# Side-chain replacements in a nanobody against a Nocardia PilZ domain-containing protein

Target, a PilZ domain-containing protein from Nocardia (possibly one domain of it): MTSPYLRIPIDADQGFPQAVRIALGQRIYVLSFSVTVTDETLLASDKPLSLPRPGAYLVLDVSAEQAQGTRILFHRKLVPSLEYGAHELGLVFTELAVHPRNLNGAGAFGSVVTGGVVTRWAS

Starting nanobody (VHH): QLQLVESGGGLVQAGGSMRLSCAASGFSDIFSMGWHRQAPGKQRELVAKIILEFTIYDDSVKGRFTISRDNTKNTVYLQMNSLKVEDTAVYYCAAKAFSGGYLKDYWGQGTQVTVSS

Here is the predicted structure of the unmutated complex.
């Protein structure tokens, strides 16, 4: 029934923006995670911010590497528990929280991004 | 032919239990499966779904309903306990699956669940 999936190998405490490369279905994808904060009062928080919320959200960019360059597959604000389709990819995220200190670098501040990805390459 | 077939609905007294089944046939690559329900005069709403190995429940059913699957039979189940009159609805099986390399939505025909007090 369910295709094999890859748990996205991201450590949110490594800081944002960050990107991971994954190999899935004989292709290499780059998943780039960035955080937008439009309400700077949120930067004073001493706890991770659940995202999205008024004034802050997480954006995922997915690209595929090709012989002639990079193909952009996906650019969306992430909302937990939604199924995303990005061409041949299926994506879901269940936990999204970012501590403001992780916007400036790595540290064990309790940020978390949990999600999975599958691919179905059409022949 | 891609098909989702629900079974197990019917009449039950409040406080009772019921188990729904949904068999998927003709699918090769299911991304998610789950249940939505629609009460008369209301919009169809999510009840529970399995996406990859993650389970998602609507808050109104957490602790009372359990979704599970049998991958060997392409079947998903909804165990409904402590049923309330408010759970009365047509329950639809839903799936997102790859078709032609893209995720598409599929729906069953629905099964009636009626909870009487």
């Amino acid at each position: 029934m369910t295709s094999p999936y890859l748990r996205i190998p991201i450590d949110a405490d490594q800081g944002f923006p960050q990107a991971v490369r994954i190999a899935l279905g004989q292709r290499i994808y780059v998943l780039s995670f960035s955080v937008t904060v439009t309400d700077e009062t949120l930067l004073a928080s001493d706890k991770p911010l659940s995202l999205p919320r008024p004034g802050a959200y997480l954006v995922l960019d997915v690209s595929a590497e090709q012989a002639q360059g990079t193909r952009i597959l996906f650019h969306r604000k992430l909302v937990p528990s939604l199924e995303y389709g990005a061409h041949e990819l299926g994506l879901v995220f269940t936990e999204l929280a970012v501590h403001p200190r992780n916007l400036n670098g790595a540290g064990a501040f309790g940020s978390v991004v949990t999600g999975g990805v599958v691919t179905r390459w059409a022949s | 032919q891609l098909q989702l077939v629900e079974s197990g609905g019917g009449l039950v007294q409040a406080g009772g239990s019921m188990r729904l089944s949904c068999a998927a046939s003709g699918f090769s690559d299911i991304f998610s499966m789950g249940w939505h329900r629609q009460a008369p005069g209301k919009q169809r709403e999510l009840v529970a779904k399995i996406i990859l190995e993650f389970t998602i429940y609507d808050d109104s059913v957490k602790g009372r309903f359990t979704i599970s699957r049998d991958n060997t039979k392409n079947t998903v189940y909804l165990q409904m306990n402590s049923l309330k009159v408010e759970d009365t609805a047509v329950y639809y099986c839903a799936a997102k699956a790859f078709s032609g390399g893209y995720l598409k939505d599929y729906w069953g025909q629905g099964t009636q669940v009626t909870v009487s007090s």

The site centers on target strands that include Leu89 to Val92 and Thr114 to Val118. Loops add Met1, Ser3, Tyr5, Ser81, Glu83 and Glu88, and a helix supplies Arg120. Residues are numbered sequentially along each chain, not by an antibody scheme.

All structures and outcomes here are computed predictions that no measurement has verified. Each mutant is compared with its parent, the best design up to that point.

## F31I

Q: Binder Phe31, in CDR1, rests against target Glu83, Gly90, Leu91, Val92 and Val118. What happens when it becomes isoleucine?

A: Predicted affinity falls sharply, and the parent is kept. The mutant cannot be placed reliably on the target. Isoleucine branches next to the backbone and may lack the reach or shape to cover this patch.

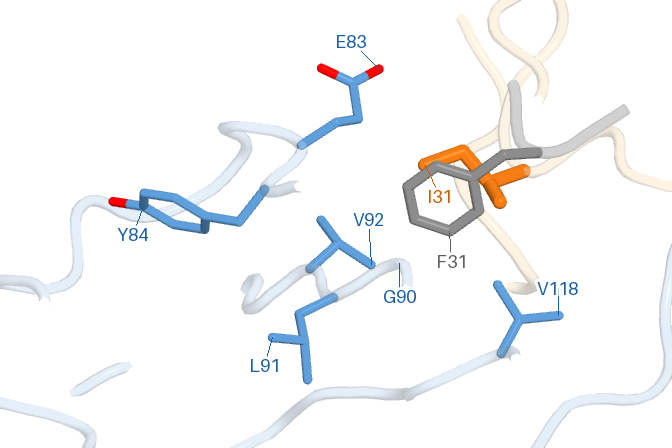
F31I near target Glu83, Val92 and Val118, with the old side chain gray, the new one orange and target residues blue. These views use one predicted model apiece and draw its polar contacts as dashes; the description keeps to bonds found in a majority of the models.

## L52F

Q: Binder Leu52, in CDR2, contacts target Tyr5, Val92, Gly116 and Val118. How does phenylalanine compare?

A: The replacement is predicted to be harmless but no improvement, so Leu52 stays. The ring keeps those contacts and adds target Val117. Losses elsewhere may offset this, including hydrogen bonds from binder Asp29 to target Ser3 and from binder Asn74 to the target's Met1 backbone.

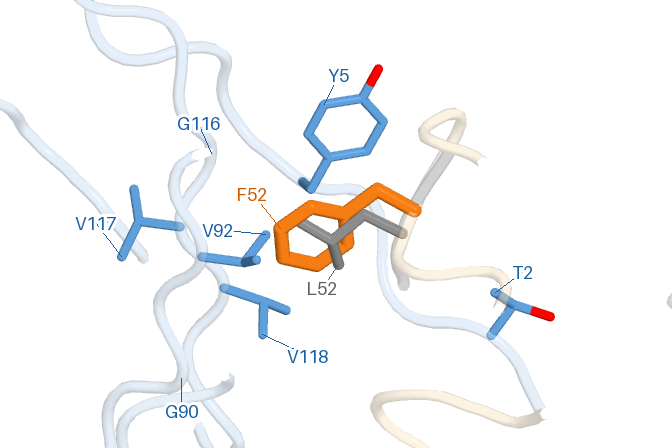
L52F beside target Tyr5, Val92 and Gly116 to Val118.

## F31M

Q: What if methionine replaces binder Phe31 against target Glu83, Gly90, Leu91, Val92 and Val118?

A: F31M is predicted to stabilize the complex, and this mutant becomes the parent. Met31 touches the same residues as the ring. Its flexible, unbranched chain plausibly follows the strand surface better than either phenylalanine or isoleucine.

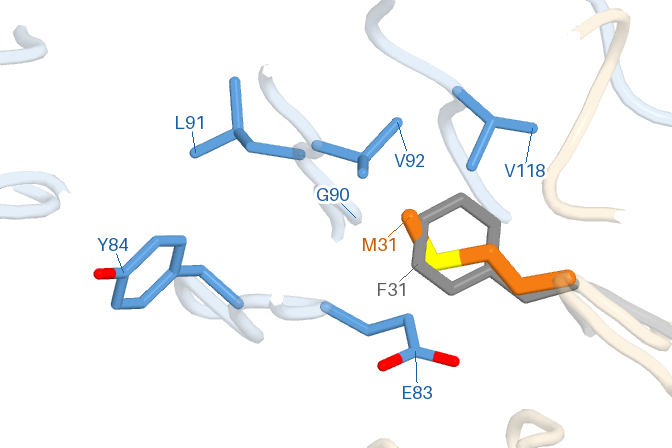
F31M with target Glu83, Gly90 to Val92 and Val118.

## K96R

Q: Binder Lys96, in CDR3, lies against target Glu83. What is the effect of arginine?

A: The calculation strongly disfavors it, and Lys96 stays. Arg96 still meets Glu83, but binder Ser32 loses its packing there, binder Lys49 loses its hydrogen bond to the target's Ser81 backbone, and binder Leu103 leaves target Gly85. The charge is unchanged, so the bulkier end of arginine may be disturbing its neighbors.

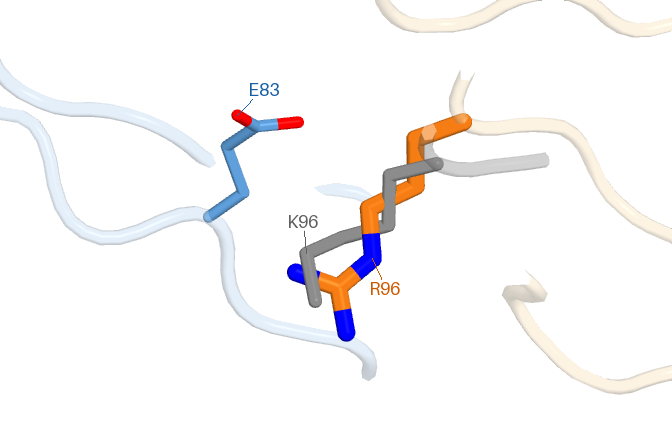
K96R next to target Glu83.

## F98M

Q: Binder Phe98, in CDR3, touches target Glu88, Leu89 and Arg120. How does methionine fare here?

A: It is predicted to destabilize the complex severely and is not carried forward. No dependable binding arrangement emerges. This patch may need a broad, flat ring, which methionine cannot supply.

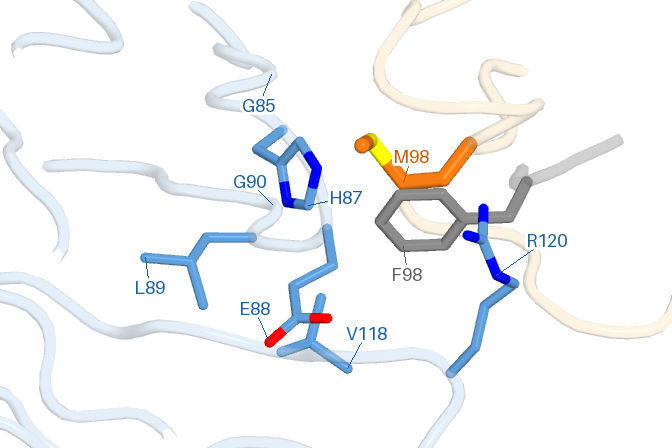
F98M among target Glu88, Leu89 and Arg120.

## G101N

Q: Binder Gly101, in CDR3, only grazes target His87 and Arg120. What does asparagine do?

A: Predicted affinity is about the same, and the parent stands. Asn101 settles against His87, while binder Ile30, Met33 and Arg69 gain contact with target Met1. The contacts do not explain why these additions bring no benefit.

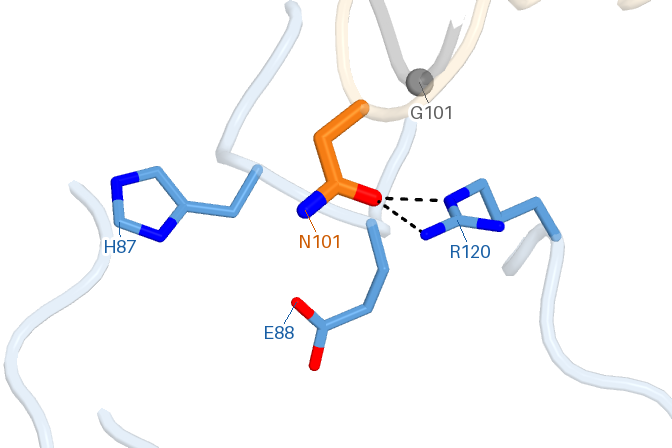
G101N near target His87, Glu88 and Arg120.

## F98Y

Q: Tyrosine adds a hydroxyl to binder Phe98, whose ring meets target Glu88, Leu89 and Arg120. What follows?

A: The replacement is predicted to be very harmful, so Phe98 remains. The mutant has no trustworthy position on the target. The hydroxyl may be crowded or buried without a partner; together with F98M, this suggests a need for a ring with a nonpolar tip.

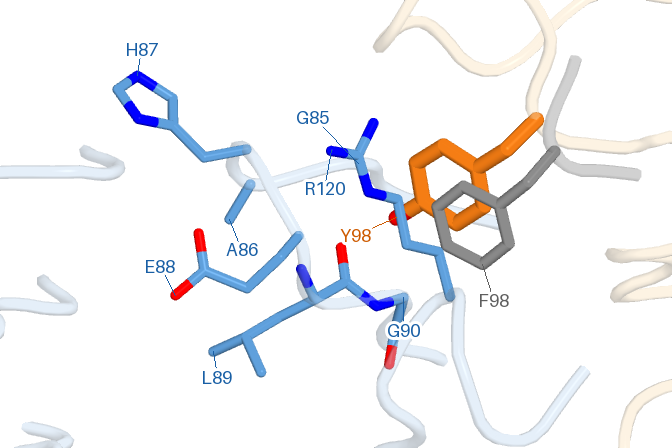
F98Y with target Gly85 to Gly90 and Arg120.

## I51Y

Q: Binder Ile51, in CDR2, sits against target Glu83 and Val92. What does tyrosine change?

A: Predicted affinity falls steeply, and the parent is retained. How the mutant would sit on the target is uncertain. A likely reason is that the ring is too large for the available space.

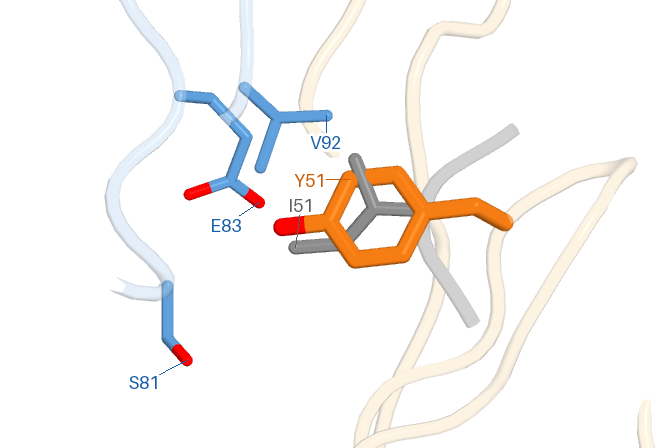
I51Y laid onto the parent's pose, with target Ser81, Glu83 and Val92.

## I51H

Q: How does histidine do in place of binder Ile51, next to target Glu83 and Val92?

A: It is heavily disfavored by the calculation and is set aside. Again the binding geometry is unresolved. Histidine could in principle hydrogen-bond to glutamate, but a rigid polar ring probably fits poorly beside Val92.

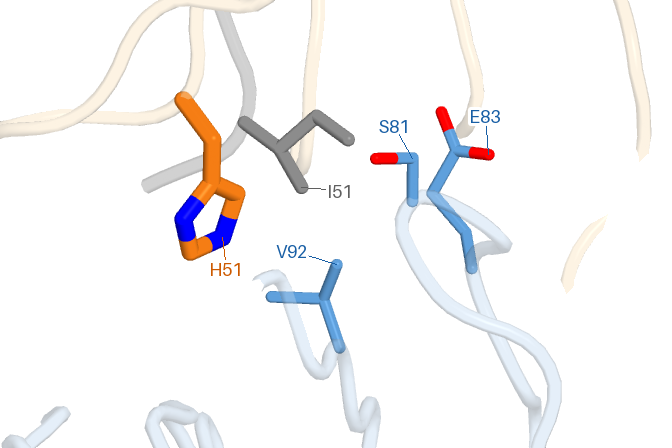
I51H overlaid on the parent's pose, near target Ser81, Glu83 and Val92.

## Y102G

Q: Binder Tyr102, in CDR3, has no lasting contact with the target. What comes of replacing it with glycine?

A: Predicted affinity rises, and Y102G joins F31M in the parent. Gly102 only brushes target Arg120, but the backbone of binder Gly100 now hydrogen-bonds to that arginine, and binder Phe98 gains contact with target Val118. The benefit seems indirect, with glycine perhaps letting the loop settle closer.

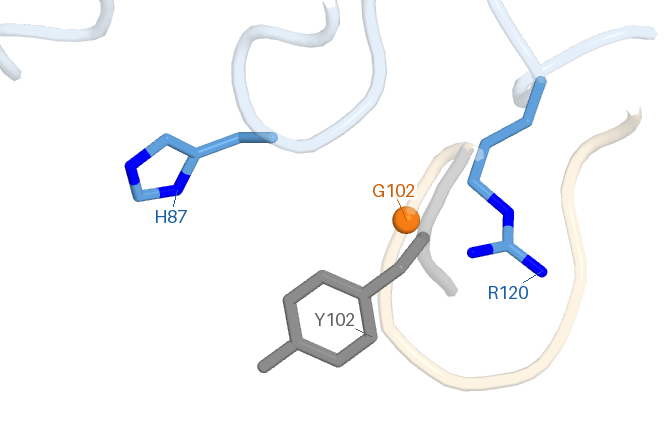
Y102G beside target His87 and Arg120.

## L103N

Q: Binder Leu103, in CDR3, covers target Gly85. What happens with asparagine?

A: A large destabilization of the complex is predicted, and Leu103 is kept. The model finds no convincing placement for the mutant. Glycine leaves the target's backbone exposed, and a polar amide probably covers it less favorably than leucine does.

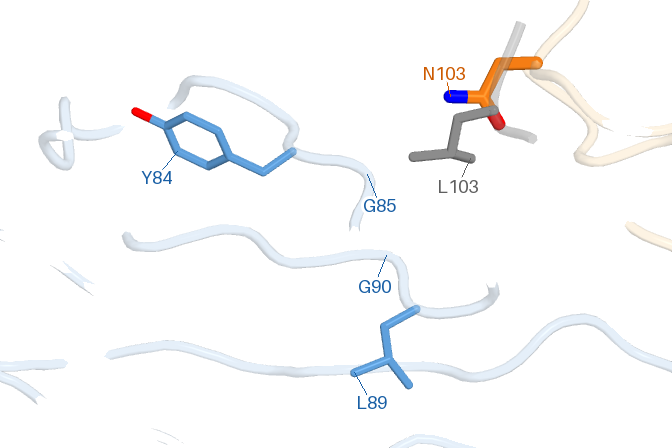
L103N near target Tyr84, Gly85 and Leu89.

## I56Q

Q: Binder Ile56, in CDR2, leans on target Ser81. How does glutamine compare?

A: The replacement is predicted to be harmful, so the parent is unchanged. Gln56 still touches Ser81, and binder Glu53 gains a hydrogen bond to target Tyr5. These contacts do not account for the decline, though partly burying an amide may carry a cost.

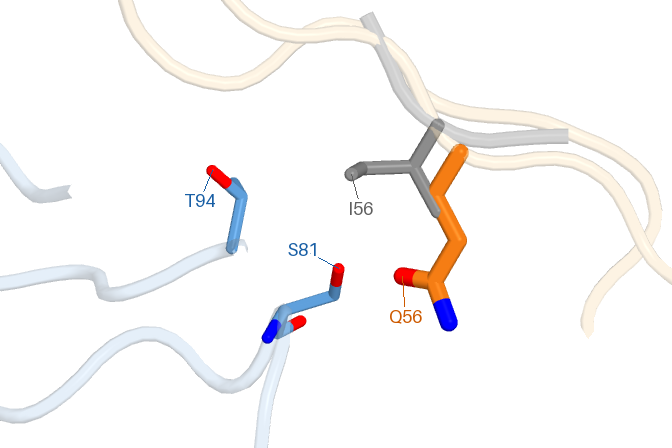
I56Q with target Ser81 and Thr94.

## I51V

Q: Binder Ile51 contacts target Glu83 and Val92. What is the result with valine, one carbon smaller?

A: The calculation favors it, and I51V enters the parent alongside F31M/Y102G. Val51 keeps both contacts. The smaller branched chain may relieve crowding, which would also fit the results for tyrosine and histidine.

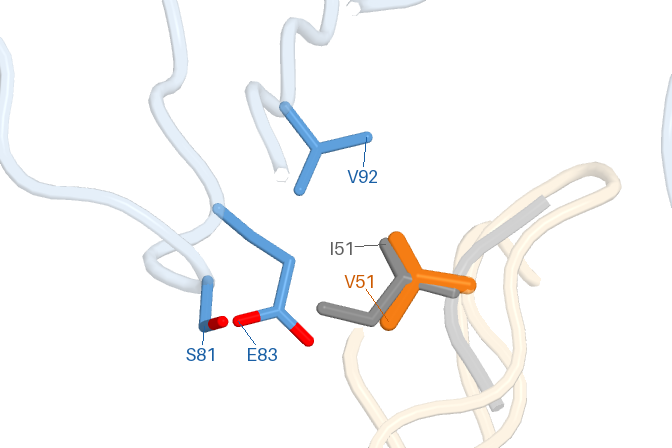
I51V next to target Ser81, Glu83 and Val92.

## D29Y

Q: Binder Asp29, in CDR1, hydrogen-bonds to target Ser3. What does tyrosine do there?

A: Predicted affinity hardly moves, and Asp29 stays. Tyr29 trades the hydrogen bond for packing against target Ser3 and Val118, while binder Phe54 loses contact with target Gly116. The gains and losses may roughly cancel.

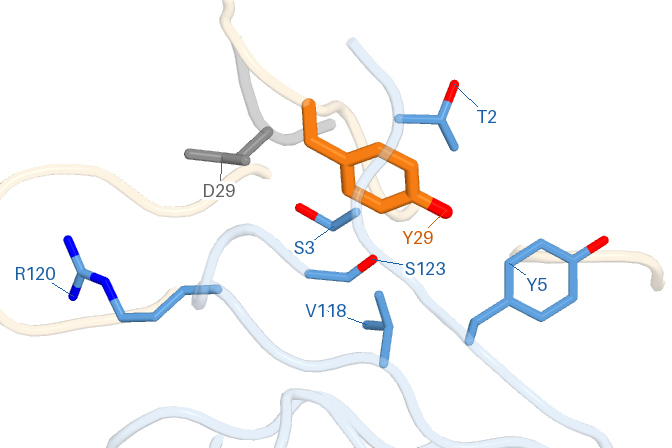
D29Y among target Ser3, Tyr5, Val118 and Arg120.

## V51Y

Q: The parent has Val51 against target Glu83 and Val92. How does tyrosine fare in this background?

A: It is predicted to destabilize the complex greatly, and Val51 remains. Tyr51 keeps both contacts, hydrogen-bonds to Glu83 and reaches target Val118, but the nanobody shifts. Binder Asp29 leaves target Ser3 for a salt bridge with Arg120, and binder Ile30 engages target Trp121. Meanwhile, binder Met31 loses target Val92 and binder Leu52 loses target Tyr5. The ring seems to force a poorer overall fit despite the new bonds.

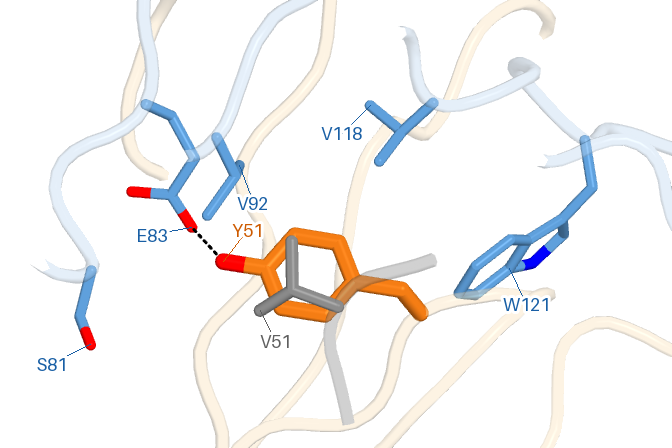
V51Y with target Glu83, Val92, Val118 and Trp121.

## L52A

Q: Binder Leu52 spans target Tyr5, Val92 and Gly116 to Val118. What happens with alanine?

A: Predicted affinity falls far below that of the parent, which is kept. Ala52 reaches only Tyr5 and Val118, and the nanobody moves. Some contacts form, such as binder Phe54 with target Tyr5, but binder Met31 loses target Val92 and binder Glu53 loses its salt bridge to target Arg7. Since phenylalanine is tolerated, hydrophobic bulk here probably holds the nanobody in position.

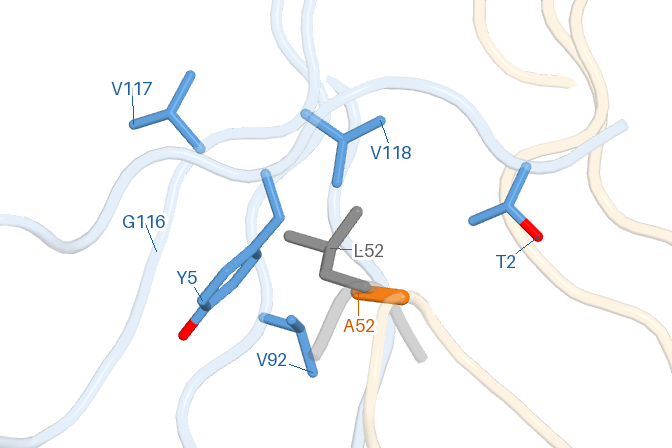
L52A near target Tyr5, Val92 and Gly116 to Val118.

## F31M/I51V/Y102G

The best design in the series carries F31M/I51V/Y102G. The calculation strongly favors it over the starting nanobody, and its interface is modelled with confidence.

Its sequence: QLQLVESGGGLVQAGGSMRLSCAASGFSDIMSMGWHRQAPGKQRELVAKIVLEFTIYDDSVKGRFTISRDNTKNTVYLQMNSLKVEDTAVYYCAAKAFSGGGLKDYWGQGTQVTVSS

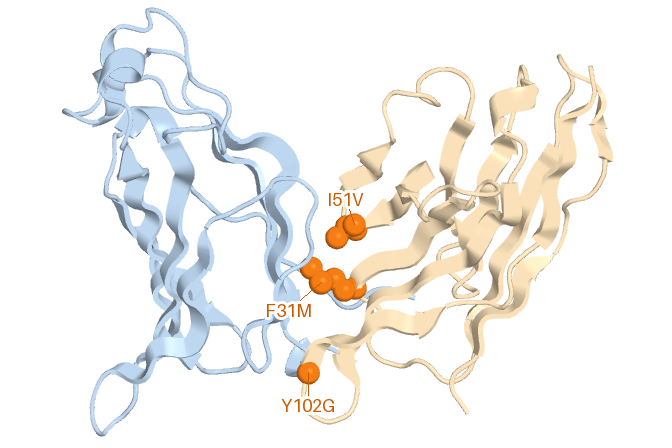
The whole complex, with the target pale blue, the binder pale orange and the F31M/I51V/Y102G positions as orange spheres.

## What this target wants from a binder

The predictions favor closely fitted nonpolar side chains over the target's strands. Around target Val92 and Val118, that means flexible methionine at binder position 31, small valine at 51, and leucine or phenylalanine at 52. Binder Phe54 extends this cover toward target Thr94 and Thr114, though no mutant tests it.

In the binder's CDR3, they favor phenylalanine at 98, leucine at 103 and glycine at 102, which appears to help the loop meet target Arg120. Beside target Glu83, lysine is preferred to arginine at binder position 96, while the untested binder Lys49 and Ser32 supply a salt bridge and a hydrogen bond. Binder positions 29 and 101 each tolerate the replacement tried, without gain.

The predictions argue against rings at binder position 51, isoleucine at 31, alanine at 52, methionine or tyrosine at 98, and polar amides at 56 or 103. On this surface, they reward side-chain size and shape more consistently than added contacts.